# Side-chain swaps in a minibinder against FliL

The target is the flagellar protein FliL from an unclassified Oleiphilus, and the sequence used may cover just one domain. The binder has 75 residues and engages it through two helices.

Target sequence: MKFALAFILSMFVTSWAVAEDGETPSKRSIYHNISPAFVSNFGLSEKKLSYVKAEVSLKVENEELLEKVKQNEALVRHQIVMLLSAQTKEQMSAPAAQETIRVAALSRVKEALAEEIGKTGVEDLLFTSFVVQI

Starting binder: DEEREREKRYEILELYITYRLEKAYLERRLRRLERRDEDGDEDVRRRARRVRLGIKVLDRNYKFQIYVVEIEYND

Computed backbone of the complex, before any changes:
Amino acid sequence: MKFALAFILSMFVTSWAVAEDGETPSKRSIYHNISPAFVSNFGLSEKKLSYVKAEVSLKVENEELLEKVKQNEALVRHQIVMLLSAQTKEQMSAPAAQETIRVAALSRVKEALAEEIGKTGVEDLLFTSFVVQI
Amino acid sequence: DEEREREKRYEILELYITYRLEKAYLERRLRRLERRDEDGDEDVRRRARRVRLGIKVLDRNYKFQIYVVEIEYND
Repeated sequence: MKFALAFILSMFVTSWAVAEDGETPSKRSIYHNISPAFVSNFGLSEKKLSYVKAEVSLKVENEELLEKVKQNEALVRHQIVMLLSAQTKEQMSAPAAQETIRVAALSRVKEALAEEIGKTGVEDLLFTSFVVQI
Repeated sequence: DEEREREKRYEILELYITYRLEKAYLERRLRRLERRDEDGDEDVRRRARRVRLGIKVLDRNYKFQIYVVEIEYND
């Protein structure tokens, strides 16, 4: 009777391995927060304290693609840093600035991931916070 | 005060690690582009120039991020 505990643990481990091989993960959205937040000066001038602080979340298709995105997070961050730092004050002040930048960031991230790993992996990009200081 | 100072140090450490990882990625990409030796391959040269610009932007953005952290924790 004392060996039942070891047998149960063995069955647990086996179950996990089989589940991972047998079925596609859930189709529910997987969101990955990119940390730390993005803080970038903009306006092409580095003398003014004009900056944006943005928190980004990626909507990813599945767990396998999530791991690939995380392994390439430096590539993803680079695209967003380049995009934010290239904005002008006019662009950041526009009524639709956040949405315009979001769409561009998504496009750049998808293109960069397609080039680097052959798959976009990312369905959507969300600004969970977007604060502009002029 | 000690908790606020600890939070500042942790944020600075996280920024540094993130910066180092991004820089290592860009430097690796730059080395790959520089090893490609094709006569008249302006596309490779243009890509290399873009990566070099990206490294400069990254370095400057990192310094700016540190500056913002200092302002936020001092005010």

The site on FliL combines a helical face (A74, L75, R77, H78, V81, M82, S85, E115, E116) with strands (F38 to N41, Y51, K53) and nearby loops (P36, A37, L49, S50). All structures and binding outcomes here are computed predictions, not laboratory measurements.

Each mutant is built from, and compared with, the working design, meaning the best so far. Swapped residues always belong to the binder.

## 1. E22->R/R60->K/Q65->V/Y67->F

Binder E22 lies against target A74 and forms a salt bridge with R77. Q65 contacts target V39, Y67 grazes L49, and R60 has no steady partner.

The modelled interface deteriorates sharply, leaving no reliable pose. Arginine at 22 would face target R77, so charge repulsion may contribute.

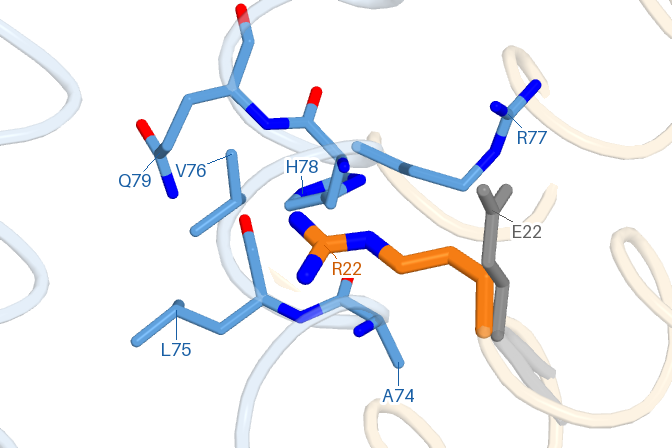
E22->R overlaid on the earlier pose near target R77 and H78, with the old side chain gray, the new one orange and target residues blue. Only one of the repeated predictions is pictured each time, with dashes for its possible hydrogen bonds; the discussion ignores those that don't recur across predictions.

## 2. Y25->R/R29->F/R32->E/N61->Y

In helix 1, Y25 covers target A74 and L75, while R29 and R32 pair with target E115 and E116. In helix 2, N61 hydrogen-bonds to the target's V39 backbone and touches V81.

This mutant scores far below the working design and cannot be placed with confidence. Lost hydrophobic cover and a glutamate facing target E116 are both plausible costs.

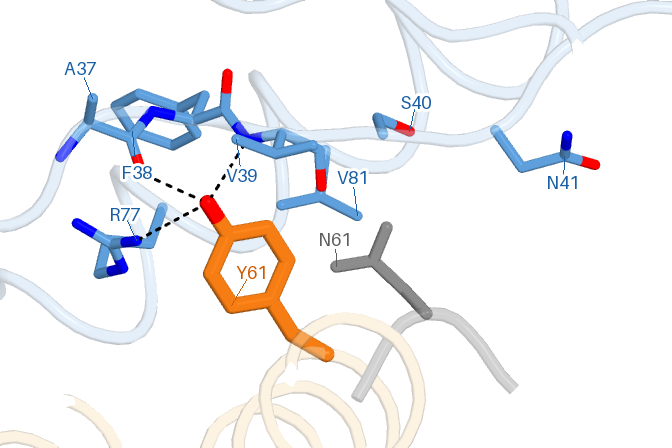
N61->Y beside target V39, S40 and V81.

## 3. E14->F/I71->K

E14 hydrogen-bonds to target S35 and rests on P36, while I71 brushes L49.

The modelled interface deteriorates. F14 contacts both of the glutamate's partners but cannot supply its hydrogen bond. K71 finds no stable contact, and binder V68 leaves target Y51. Either swap could be responsible.

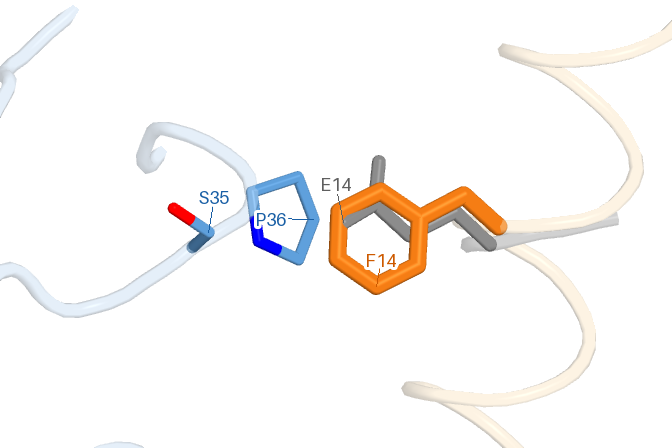
E14->F next to target S35 and P36.

## 4. E14->V/E22->A/R60->Y/Q65->Y

E14 meets target S35 and P36, E22 meets A74 and R77, and Q65 meets V39. R60 makes no lasting contact.

The result is far below the working design, with no dependable pose. Removing both glutamates probably deprives helix 1 of polar anchors, though the tyrosines may also fit poorly.

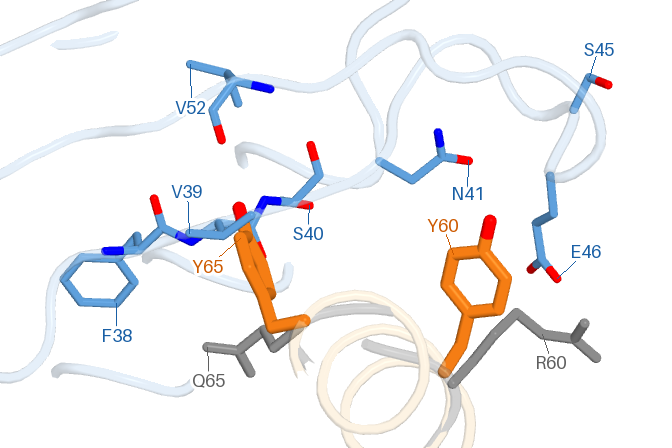
Q65->Y and R60->Y overlaid on the earlier pose near target V39, S40 and N41.

## 5. N61->H/Q65->E

Both residues sit in helix 2 by target V39. N61 bonds to its backbone and touches V81, and Q65 lies against it.

The modelled interface improves, and this mutant becomes the working design. H61 gives up the hydrogen bond but packs against target S40 and V81, while E65 retains V39. The imidazole may fill the space between strand and helix better, although its effect cannot be separated from that of E65.

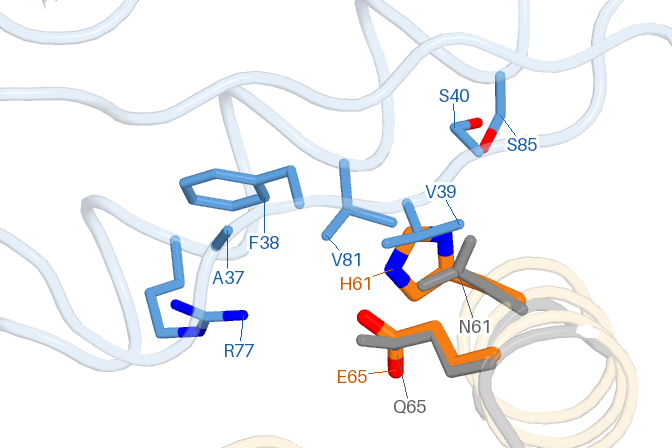
N61->H and Q65->E near target V39, S40 and V81.

## 6. T18->I/L21->A/E22->L/I66->V

T18 rests on target P36 and R77, L21 skims A74, and E22 pairs with R77. I66 has no regular target contact.

The mutant falls far below the working design and yields no trustworthy pose. Leucine cannot balance the charge of target R77, which is one likely cost.

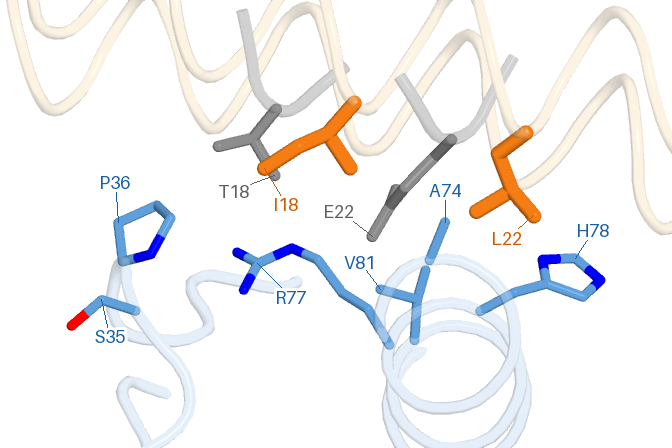
E22->L and T18->I near target P36, A74 and R77.

## 7. T18->I/R29->L/D37->L/Y67->M

T18 contacts target P36 and R77, R29 pairs with E115, and Y67 lightly touches K48 and L49. D37 sits in a binder loop without a steady partner.

Here the modelled interface deteriorates. I18 keeps the threonine's contacts, M67 grazes target L49, and neither leucine engages. Binder E22 trades target A74 and its R77 salt bridge for a hydrogen bond to H78. Binder Y62 gains a hydrogen bond to target R77, while V68 loses Y51. The rearrangement around R77 may account for the drop.

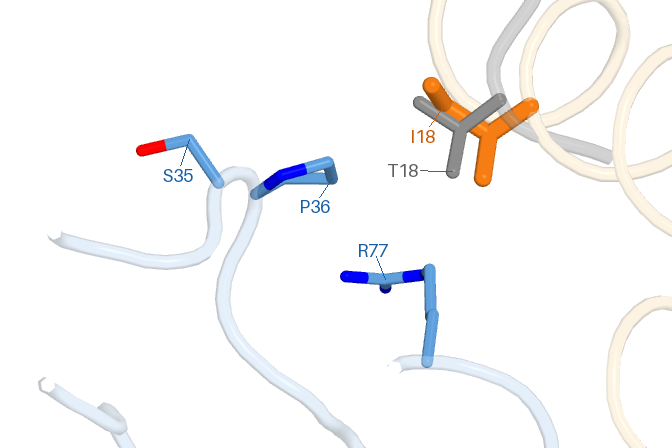
T18->I beside target P36 and R77.

## 8. L21->R/Y25->S/V57->I/E72->A

L21 brushes target A74, Y25 covers A74 and L75, V57 meets M82, and E72 forms a salt bridge with K53.

This combination scores far below the working design. R21 and I57 keep the old contacts, but S25 hardly reaches its patch and A72 loses the salt bridge. Binder E65 and V68 also release target V39 and Y51, respectively. The shortened side chains probably loosen both helices.

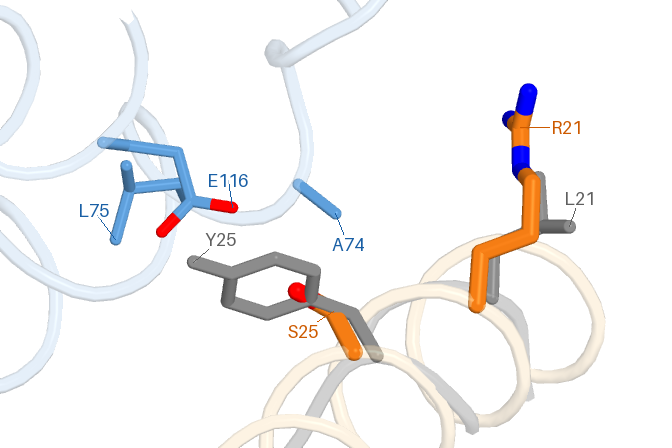
Y25->S and L21->R near target A74 and L75.

## 9. E22->I/R45->A/I55->F/L58->I

Of these residues, only E22 steadily contacts the target, at A74 and R77.

The modelled interface deteriorates greatly, and the binder shifts. I22 settles on target H78, which I58 grazes, while A45 and F55 stay unengaged. Binder E14 and T18 lose target P36, and T18 also loses R77. This suggests that the salt bridge helps position helix 1.

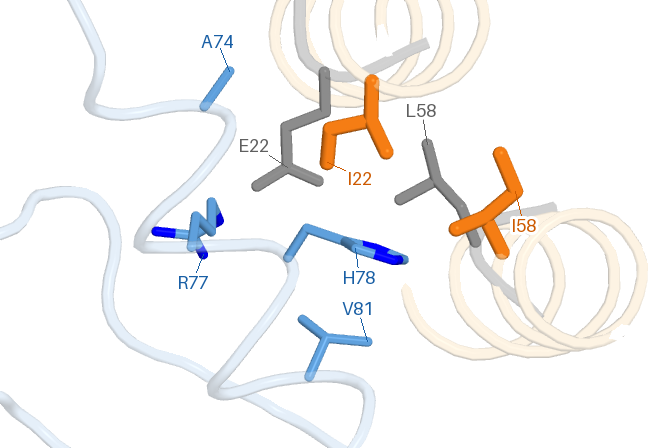
E22->I and L58->I near target R77 and H78.

## 10. E22->W/Y25->W/E65->F/V68->F

E22 and Y25 lie on the target's helical face, around A74, L75 and R77. E65 and V68 share target V39, and V68 also reaches Y51.

The mutant scores far below the working design, and no credible pose emerges. The larger aromatic side chains may crowd the interface, and the pairing with target R77 is no longer possible.

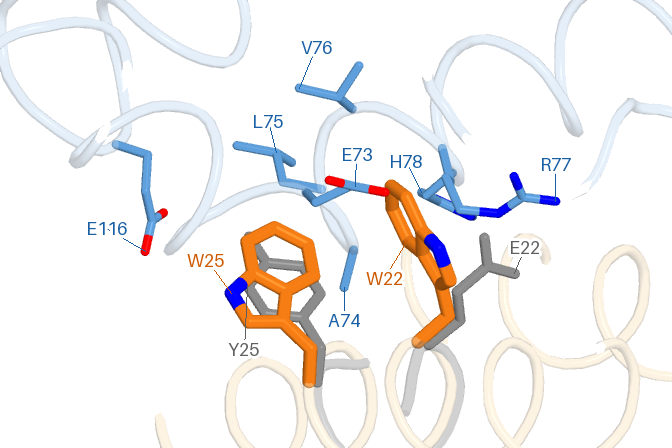
E22->W and Y25->W overlaid on the earlier pose near target A74, L75 and R77.

## 11. L15->V/E22->Y/F64->H/Y67->R

L15 touches target P36, and E22 pairs with R77. F64 spans target V39, S40, N41 and Y51, while Y67 skims K48 and L49.

A steep deterioration of the modelled interface leaves the pose undetermined. Besides the loss of glutamate at 22, a smaller, more polar histidine may cover the strands less well than phenylalanine.

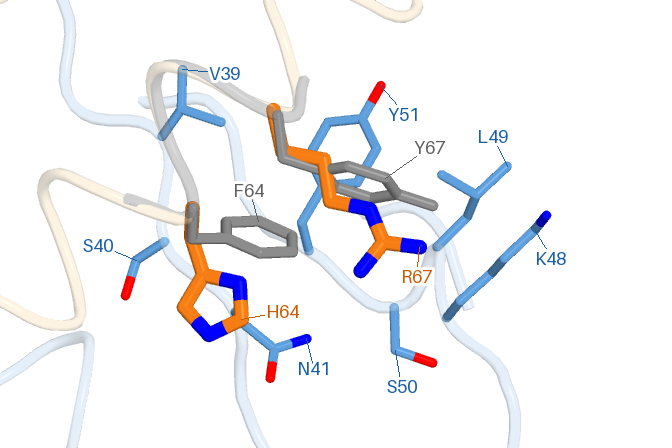
F64->H and Y67->R overlaid on the earlier pose near target V39, L49 and Y51.

## 12. V57->Y/Y67->I

V57 sits against target M82, and Y67 makes glancing contact with K48 and L49.

The pair scores below the working design. Y57 reaches target S85 as well as M82, and I67 disengages. Binder Y25 gains a hydrogen bond to target N72, and binder E22 gains H78 but loses its R77 salt bridge. Binder E65 leaves target V39. The bulkier residue at 57 may nudge the helices out of their preferred position.

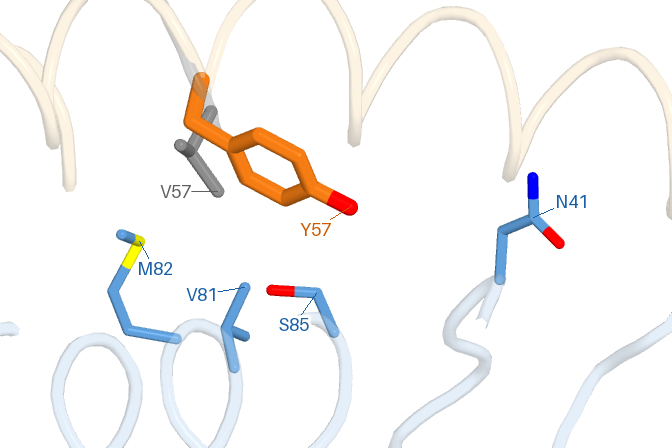
V57->Y beside target M82 and S85.

## 13. Y25->F/V68->T

Y25 covers target A74 and L75, and V68 contacts V39 and Y51.

The modelled interface deteriorates substantially. F25 preserves the tyrosine's packing, but T68 retains only target V39. Binder E65 loses target V39, and E72 loses its salt bridge with K53. These losses cluster in helix 2 and point toward the polar threonine, though the missing tyrosine hydroxyl could also matter.

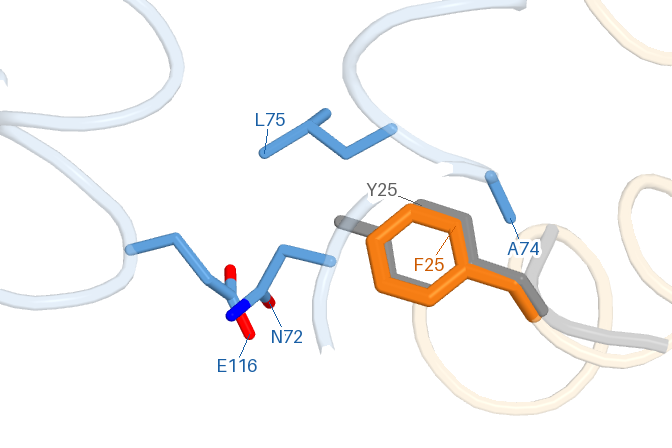
Y25->F next to target A74 and L75.

## 14. L21->W/E22->M/L26->T/E72->L

L21 grazes target A74, and L26 rests on H78. E22 and E72 form salt bridges with target R77 and K53.

The mutant lands far below the working design. In a shifted pose, W21 meets target E73 and A74, M22 meets R77, H78 and V81, T26 hydrogen-bonds to H78, and L72 meets L49. Binder F64 loses target S40, and V68 loses V39 and Y51. The new packing apparently cannot offset the lost salt bridges and strand contacts.

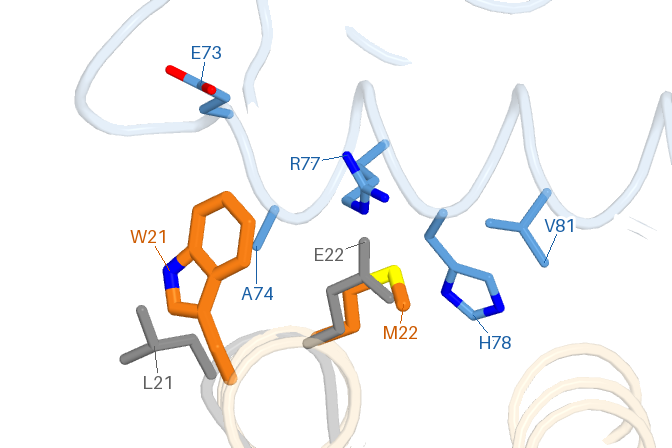
E22->M and L21->W near target E73, A74, R77 and H78.

## 15. E11->K/R29->K/Y67->K/D75->N

R29 pairs with target E115, and Y67 brushes K48 and L49. Neither E11 nor the C-terminal D75 has a steady partner.

This mutant scores above the working design and replaces it. K11 and K67 just reach target P36 and L49, respectively, while K29 and N75 make no stable contact. The contacts do not explain the gain, although the added positive charge could contribute.

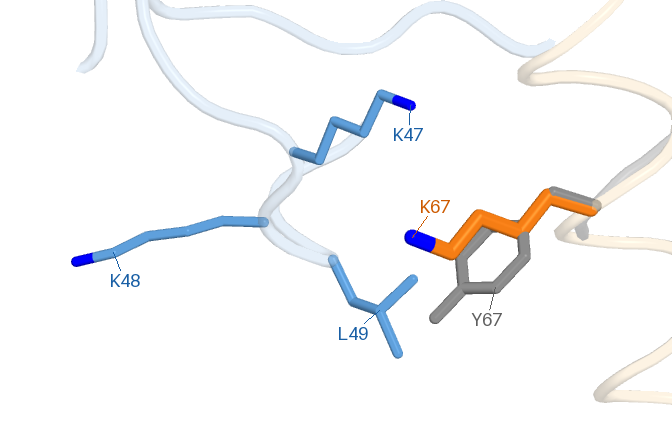
Y67->K near target K47, K48 and L49.

## 16. E22->R/R32->V/R47->H/E65->M

E22 and R32 form salt bridges with target R77 and E116. R47 lightly touches target E115, and E65 lies against V39.

The modelled interface deteriorates severely, with no reliable pose. Removing these salt bridges and placing arginine opposite target R77 is a likely cause.

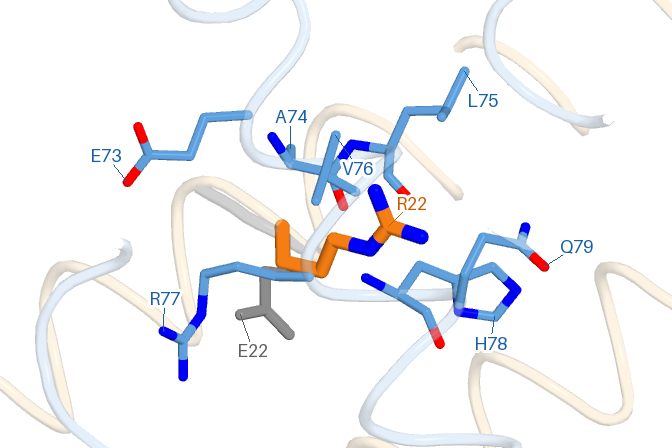
E22->R overlaid on the earlier pose near target A74, R77 and H78.

## The resulting design

The best design is mutant 15, which carries E11->K/R29->K/N61->H/Q65->E/Y67->K/D75->N. It scores far above the starting binder, and its interface is predicted with confidence.

Final binder: DEEREREKRYKILELYITYRLEKAYLERKLRRLERRDEDGDEDVRRRARRVRLGIKVLDRHYKFEIKVVEIEYNN

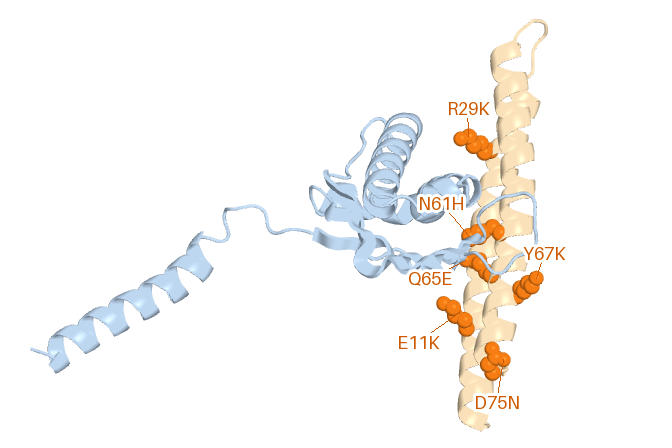
The final complex, with the target pale blue, the binder pale orange and side chains that differ from the start as orange spheres.

## What the predictions favor

Because swaps were always combined, preferences at single positions are inferences. In binder helix 1, the clearest is glutamate at 22, opposite target R77. Every mutant replacing it scores far lower, whether with a basic, aliphatic or aromatic residue. The favored arrangement also has E14 and T18 on target P36, Y25 over A74 and L75, L26 on H78, and R32 paired with E116.

In helix 2, the predictions favor a compact hydrophobic residue at 57 against target M82, and histidine at 61 together with glutamate at 65 by S40, V81 and V39. Binder F64 supplies broad aromatic cover of the strands, V68 and I71 give nonpolar contact with target V39 and L49, and E72 pairs with target K53.

Peripheral positions 11, 29 and 67 accept lysine, and the salt bridge from 29 to target E115 appears dispensable. The changes to avoid are those that remove the acids facing target R77 and K53, shrink Y25, make position 68 polar, or add bulk that gains local contacts while displacing the rest of the interface.